A binder for this site on single-stranded DNA-binding protein faced a mixed chemical problem. The surface was built mainly from β-strands, whose exposed backbone groups needed hydrogen-bond partners, and it set nonpolar side chains close to charged ones. Covering such a surface means compensating each polar group for the water it loses.

The target sequence was: MRTGFYIVGVLKGYKASTFTNRDTGEVKDKHNIGIQLQDPDGYGGYNTTTQEIKVDERCINEGFKRTIQQHKDKLVMILVYPREWAMDGGRKGITYNFDENSMIQPIDENK

The starting 71-residue minibinder was: MRRLTVRELIEAIERAFPGGAEVREREAPRGLRIEFISPDGVVVLQYAANISDEALRRALEEVLEDVRRRA

Folding the sequences together gives this model.
């Protein structure tokens, strides 16, 4: 296990999508891992939400996909790289990135 | 064979870092965060505020095992 930032949650899977830049016509791929989180609902309970983790396309291979399938719907720790972003007009947030140095560590709840 | 509590695991991890670690527990925008800060590196766990004790214990046990392996 490497030092760094880990998100702990239930692995929901891998999602790939495409979109076209309307100005250039370039088709771009978007790859995400989903990890399930719980947010308070304001009534003493929780809503299930999914945090997306942006995956570097260089990580996408058969081994990566097998790892996702093997641990889908199980508790994991995912090493991520948070990156802050800001736009003109004051909008800002954090993107969580999975790159070649990242890993998915399964957690055995019955150990 | 008693399993350690969350608090006991945090303390064990703190001691397992060479020279000890500074432990910070914080709220995060989407959950809670525990930070273990040492000169040799930083480990941060971020998790849902309603995480079960067992899941958090297991995550902390994984951290403890790894820190001890490196020592």
């Amino acid at each position: 296990m490497r030092t760094g930032f880990y998100i702990v949650g239930v692995l929901k899977g891998y999602k790939a999508s495409t979109f076209t830049n309307r100005d250039t016509g370039e088709v771009k791929d978007k790859h995400n891992i989903g990890i399930q989180l719980q947010d308070p609902d304001g009534y003493g309970g929780y809503n299930t939400t999914t945090q997306e983790i942006k995956v570097d396309e260089r990580c996408i291979n058969e081994g990566f996909k097998r790892t996702i399938q093997q641990h889908k719907d199980k508790l994991v720790m995912i090493l991520v790289y948070p990156r802050e972003w800001a736009m003109d007009g004051g909008r800002k947030g954090i993107t969580y990135n999975f790159d070649e140095n990242s890993m998915i560590q399964p957690i055995d709840e019955n150990k | 064979m008693r399993r350690l509590t969350v608090r006991e695991l945090i303390e064990a991890i703190e001691r397992a870092f060479p020279g000890g670690a500074e432990v910070r527990e914080r709220e995060a925008p989407r959950g809670l965060r525990i930070e273990f800060i040492s000169p040799d590196g930083v480990v941060v766990l971020q998790y849902a505020a309603n995480i079960s004790d067992e899941a958090l214990r297991r995550a902390l046990e994984e951290v403890l095992e790894d820190v001890r392996r490196r020592a």

All structures and outcomes here were computed rather than measured, and real binding may differ. Each candidate was made from, and compared with, the best design so far, called the baseline.

## Candidate 1: position 46

Carrying Gln46 to Met, the binder formed a predicted interaction far weaker than the baseline's. Gln46, in the binder's third strand, had rested against target Phe5 and made backbone hydrogen bonds with target Tyr6 and Val8. Methionine has the same backbone, so the side-chain amide may have mattered, but the candidate could not be placed reliably enough to tell.

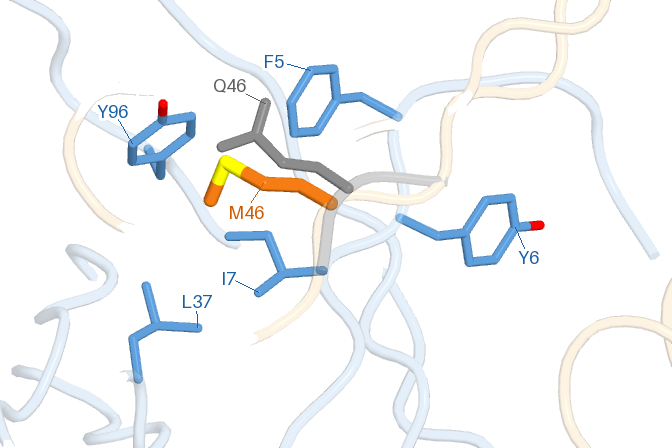
Gln46 to Met near target Phe5, Tyr6 and Ile7, with the old side chain gray, the new one orange and target residues blue. Only one of the repeated predictions is pictured each time, with dashes for its possible hydrogen bonds; the description keeps to bonds found in a majority of the models.

## Candidate 2: positions 33 and 44

With Arg33 to Phe and Val44 to Ile present, the binder's hold was predicted to loosen greatly. Both strand positions still touched target Phe5, and residue 44 kept its backbone bonds to target Gly4 and Tyr6. Packing elsewhere against target Val8, Leu37 and Leu75 was lost, suggesting that the new shapes disturbed the wider fit.

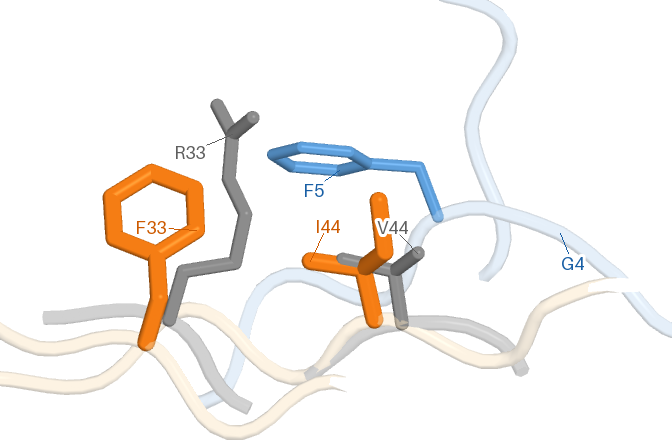
Arg33 to Phe and Val44 to Ile beside target Gly4 and Phe5.

## Candidate 3: positions 50 and 62

For Asn50 to Asp and Glu62 to Phe, predicted binding improved greatly. Loop residue 50 lay against target Gln38 and Tyr46 both before and after. In the binder's second helix, Glu62 had only grazed target Met77, Gln105 and Pro106, whereas Phe62 settled onto the first two. A nonpolar ring plausibly suited the methionine better than a carboxylate did, although neither replacement was tested alone. Both entered the baseline.

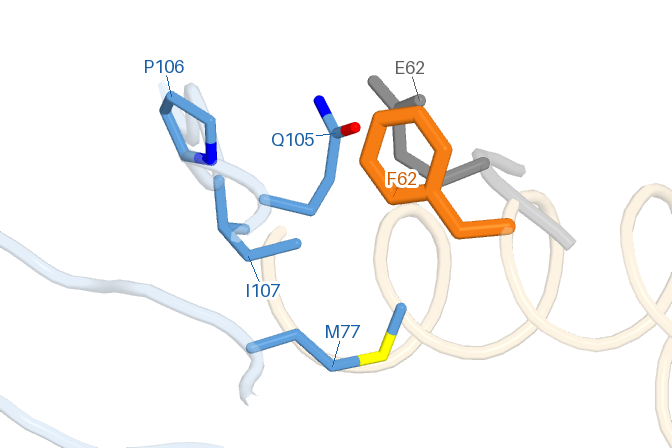
Glu62 to Phe among target Met77, Gln105, Pro106 and Ile107.

## Candidate 4: positions 43 and 47

Carrying Val43 to Gln and Tyr47 to Leu in its third strand, the binder made a much weaker modelled interaction than the baseline. Val43 had covered target Thr3 and Tyr6; glutamine instead touched target Met1 and bonded to the backbone of target Arg2 and Gly4. Leu47 packed against target Val8, which tyrosine had only brushed. The new hydrogen bonds may not have repaid the cost of removing water from an amide.

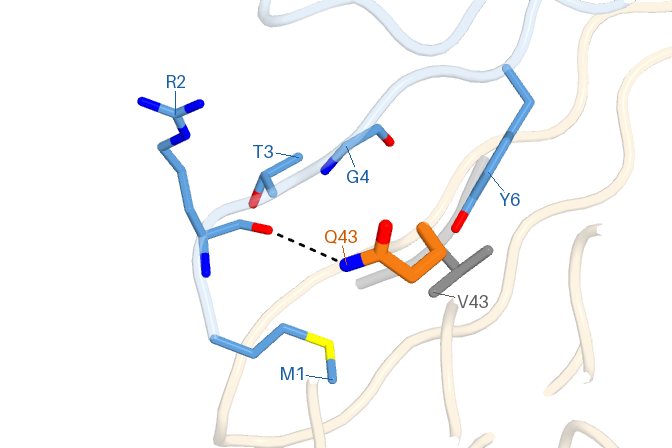
Val43 to Gln with target Met1 through Gly4 and Tyr6.

## Candidate 5: position 31

Once Gly31 to Tyr was present, the computed hold loosened sharply. The loop glycine had made a backbone hydrogen bond to target Asp39, while tyrosine found no lasting contact. Glycine allows close approaches and backbone angles that other residues resist, and this loop probably relied on that freedom.

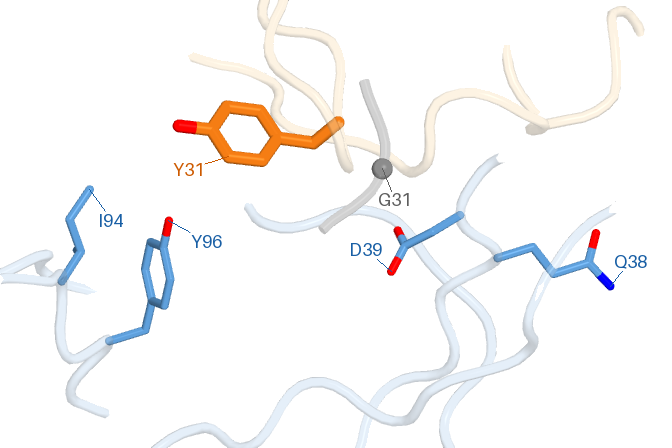
Gly31 to Tyr near target Gln38, Asp39, Ile94 and Tyr96.

## Candidate 6: positions 55 and 62

As for Ala55 to Val and Phe62 to Met, predicted binding was essentially unaffected. Along the second helix, Val55 kept target Glu109 and added target Leu75 and Ile107, while Met62 kept target Met77 and Gln105 and also reached Ile107. Hydrogen bonds lost by binder Ser52 and Arg58 may have offset the extra packing. Neither replacement was retained.

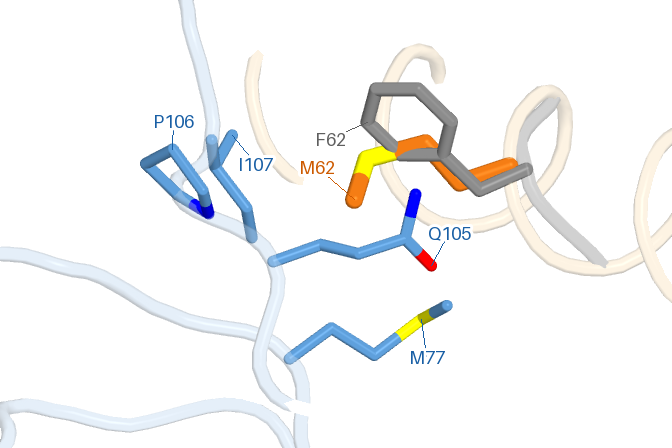
Phe62 to Met beside target Met77, Gln105 and Ile107.

## Candidate 7: positions 59 and 67

Bearing Ala59 to Glu and Val67 to Leu, the binder was expected to interact far more weakly than the baseline. In the second helix, Ala59 had lightly touched target Val8, Met77 and Ile107, and Val67 had leaned on target Arg2. No dependable bound structure emerged. A larger, charged side chain facing that nonpolar patch was a likely cause, though Leu67 could have contributed.

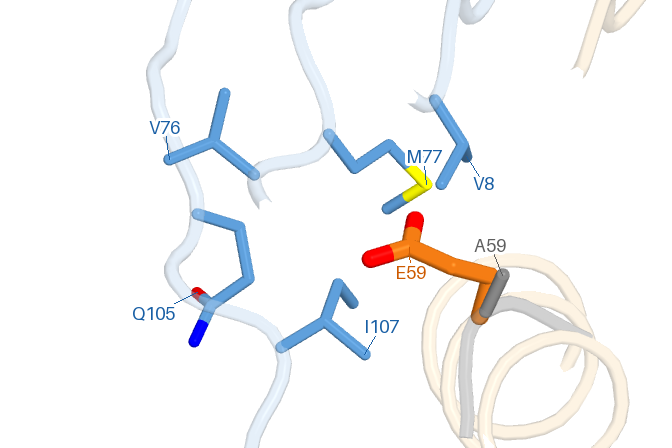
Ala59 to Glu, overlaid on the baseline pose, near target Val8, Met77 and Ile107.

## Candidate 8: positions 41 and 45

With Gly41 to Asn and Leu45 to Gln in the third strand, the predicted hold became far looser. Gly41 had skimmed the target's first three residues, and Leu45 had lain against target Tyr6. The candidate's placement was uncertain, so its contacts could not separate two possible costs: losing glycine's flexibility and losing a nonpolar partner for the ring.

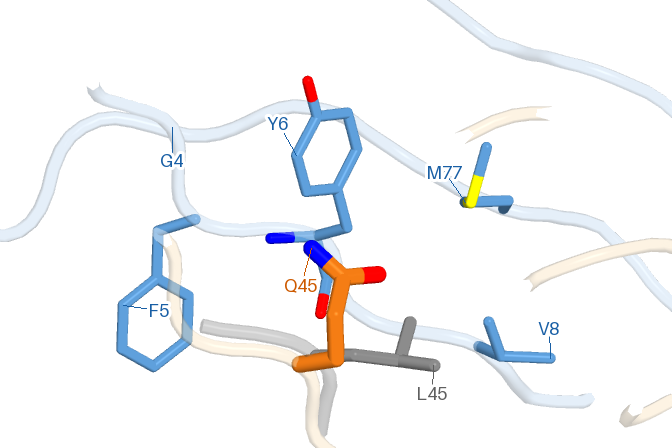
Leu45 to Gln, overlaid on the baseline pose, near target Tyr6, Val8 and Met77.

## Candidate 9: positions 42 and 66

In the case of Val42 to Asn and Asp66 to Leu, modelled binding suffered. Strand residue 42 kept its backbone pairing with target Gly4 but lost that with target Arg2. Helix residue 66 exchanged a hydrogen bond to target Tyr6 for contact with target Met1. Binder Asp40 and Ala48 also lost backbone bonds, which suggested fraying at both ends of the strand.

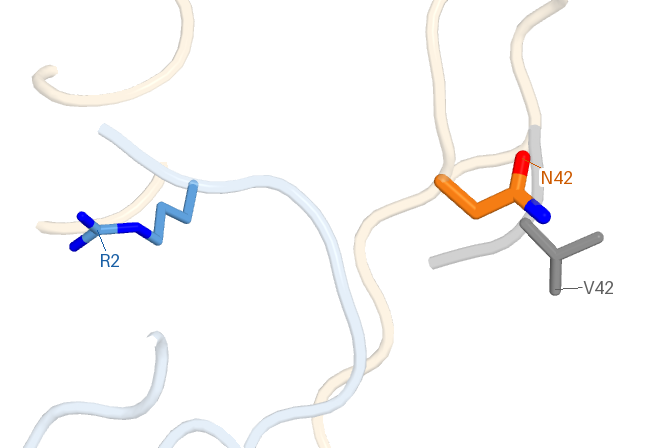
Val42 to Asn beside target Arg2.

## Candidate 10: position 18

Carrying Pro18 to Arg, the binder formed a predicted interaction that roughly matched the baseline's. The loop proline had touched target Arg2, whereas arginine had no consistent partner. That contact apparently contributed little, and the baseline was left unchanged.

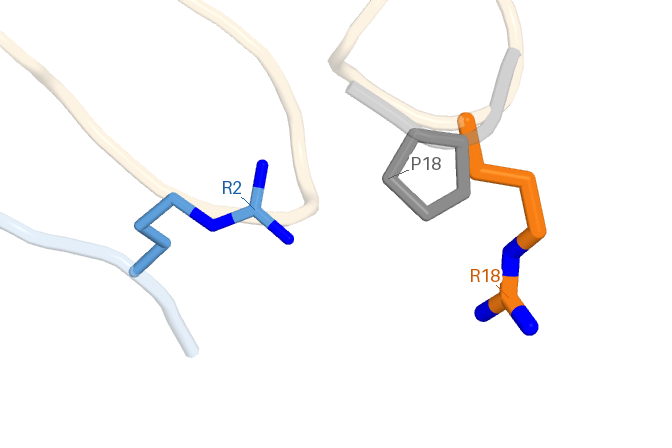
Pro18 to Arg near target Arg2.

## Candidate 11: positions 41 and 59

When Gly41 to Ile and Ala59 to Ile were present, the hold was expected to loosen greatly. Strand residue 41 remained barely in contact, while helical Ile59 pressed against target Val8, Leu75 and Ile107, where alanine had made little contact. However, binder Gly31 lost its bond to target Asp39. Added bulk at either position may have unsettled the interface despite the local gain in packing.

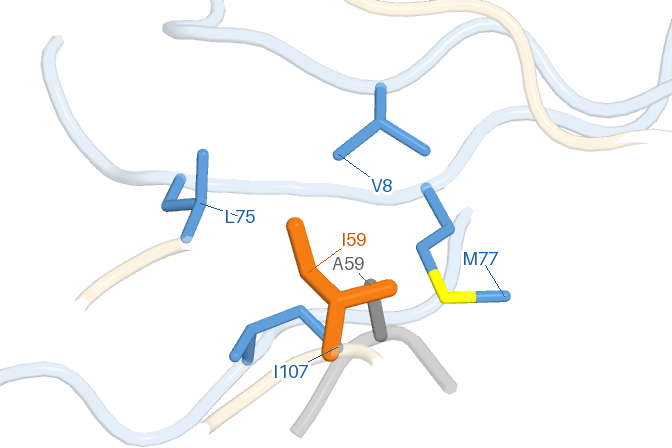
Ala59 to Ile among target Val8, Leu75, Met77 and Ile107.

## Candidate 12: positions 3 and 48

For the loop replacements Arg3 to Glu and Ala48 to Phe, computed binding suffered heavily. Binder residue 3 had no stable target contact in either form. Ala48 had paired with the backbone of target Val8 and nestled against target Leu37 and Gln38. Phenylalanine kept only the Leu37 contact and the binder shifted, suggesting that the ring was too large.

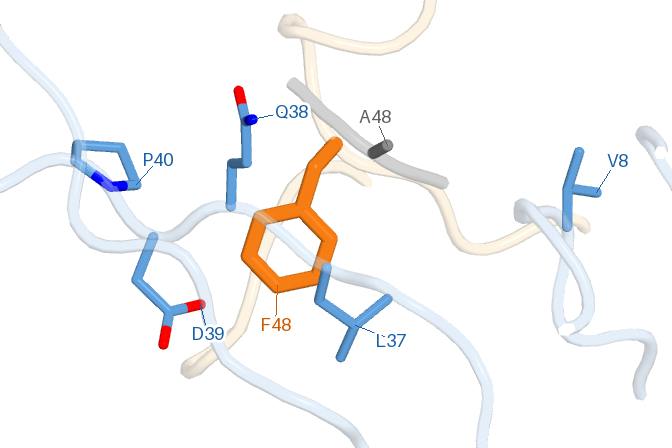
Ala48 to Phe near target Val8, Leu37 and Gln38.

## Candidate 13: position 48

Carrying Ala48 to Ser, the binder formed a stronger predicted interaction than the baseline. Serine preserved the backbone bond to target Val8 and the packing against target Leu37, and added a hydrogen bond to the backbone of target Gln38. Its hydroxyl probably supplied a polar partner while remaining small enough to fit. Nearby, binder Ile51 gained contact with target Leu75. Ser48 joined the baseline.

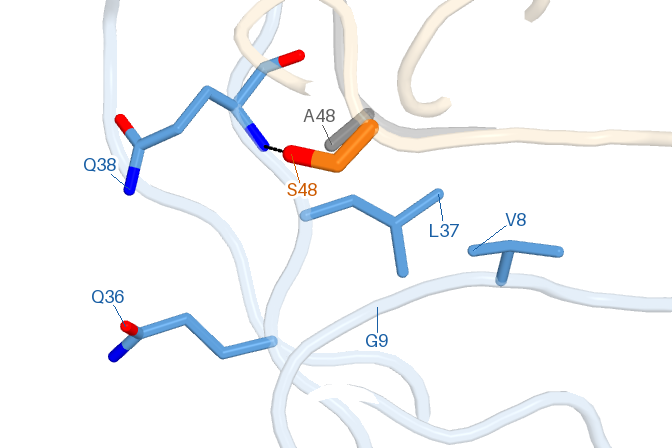
Ala48 to Ser near target Val8, Leu37 and Gln38.

## Candidate 14: position 58

With Arg58 to Tyr present, the modelled hold stayed about the same. The helical arginine had bonded to the backbone of target Asp108 and Asn110. Tyrosine bonded instead to target Gln105 and the backbone of target Pro106, while resting on target Ile107 and Asp108. One set of contacts seemed to substitute for the other, and Arg58 stayed.

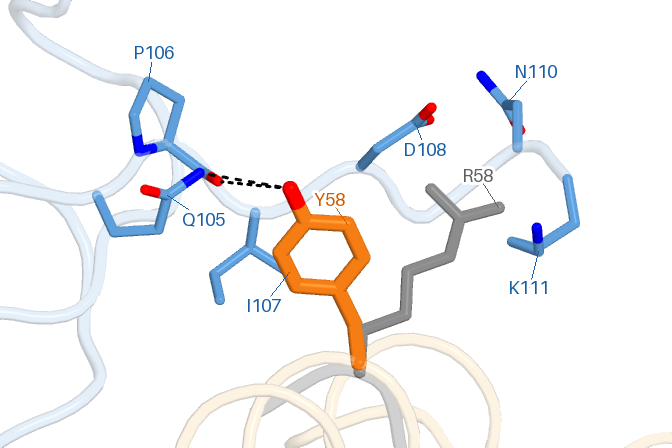
Arg58 to Tyr alongside target Gln105 through Asp108, Asn110 and Lys111.

## Candidate 15: position 67

As for Val67 to Met, predicted binding was little affected. Valine, late in the second helix, had packed against target Arg2; methionine only brushed that residue and target Tyr6. Close packing here appeared dispensable, but the replacement offered no advantage and was not kept.

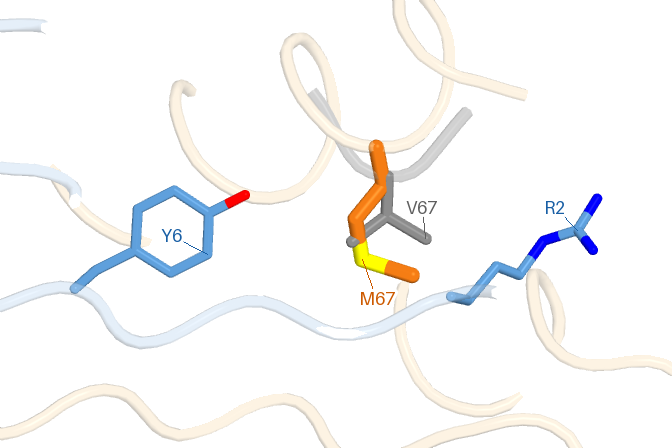
Val67 to Met near target Arg2 and Tyr6.

## Candidate 16: positions 70 and 71

Bearing Arg70 to Gln and Ala71 to Tyr, the binder made a computed interaction comparable to the baseline's. Residue 70 traded a hydrogen bond to the backbone of target Thr3 for contact with target Met1. Tyr71 scarcely reached target Arg2, on which alanine had rested. The binder's C-terminus seemed tolerant, and the baseline stood.

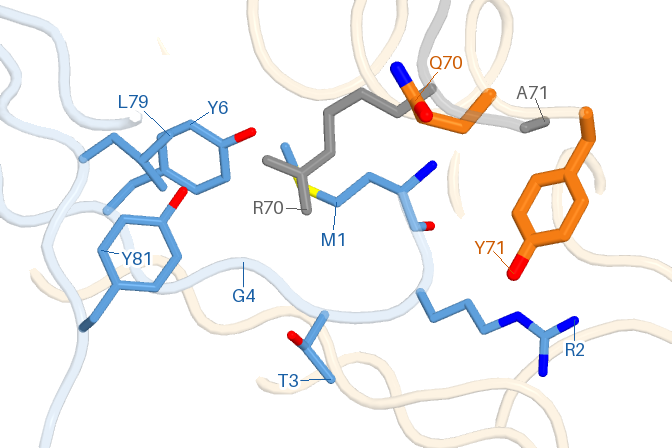
Arg70 to Gln and Ala71 to Tyr near target Met1, Arg2 and Thr3.

## Candidate 17: positions 49 and 66

Once Ala49 to Met and Asp66 to His were present, the predicted hold loosened greatly. Loop residue 49 still touched target Pro40 but lost its backbone pairing with target Gln38 and its contact with target Tyr46. His66 lay against target Met1 without aspartate's bond to target Tyr6. The losses at either position could have been responsible.

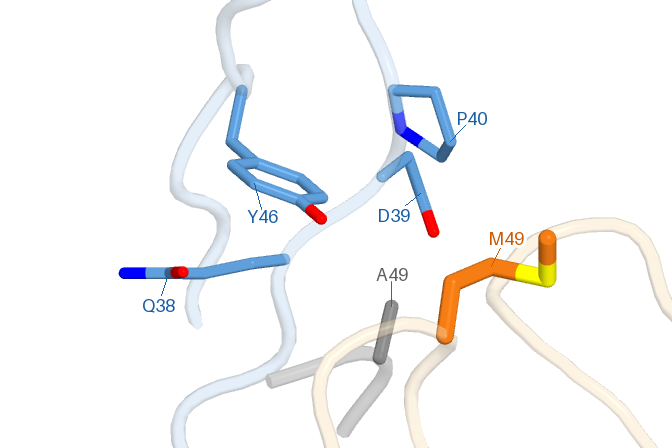
Ala49 to Met beside target Gln38, Asp39, Pro40 and Tyr46.

## The resulting design

Candidate 13 ranked best overall. It combined Ala48 to Ser, Asn50 to Asp and Glu62 to Phe, had a confidently modelled interface, and was predicted to bind far better than the starting design.

Its sequence was: MRRLTVRELIEAIERAFPGGAEVREREAPRGLRIEFISPDGVVVLQYSADISDEALRRALEFVLEDVRRRA

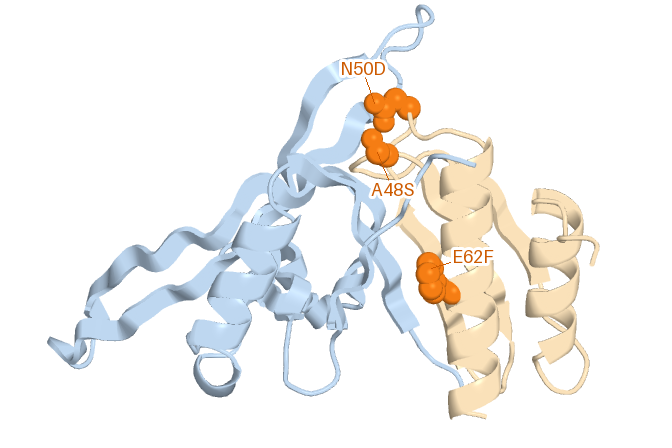
The whole final complex, with the target pale blue, the binder pale orange and the side chains that differ from the start as orange spheres.

The predictions favored an interface built on backbone pairing, with binder residues 40, 42, 44, 46 and 48 running along target Arg2 to Val8, and residue 49 continuing to target Gln38. Along that strand they favored nonpolar Val43 and Leu45 against target Tyr6, and Val44 and Gln46 against target Phe5. The adjoining loops did best with small residues: glycine at 31, alanine at 49 and hydrogen-bonding serine at 48. On the helix, the preferred designs had a sizeable nonpolar side chain at 62 facing target Met77, always accompanied by Asp50 in the loop, and retained Asp66 as a partner for target Tyr6.

Binder positions 18, 58, 67, 70 and 71 accepted some variation without predicted gain. The predictions disfavored bulk at 31, 41, 48, 49 and 59, polar replacements at 42, 43 and 45, and methionine at 46, although most of these lessons rested on paired replacements. Above all, they favored side chains that complemented the target while leaving the backbone pairing intact.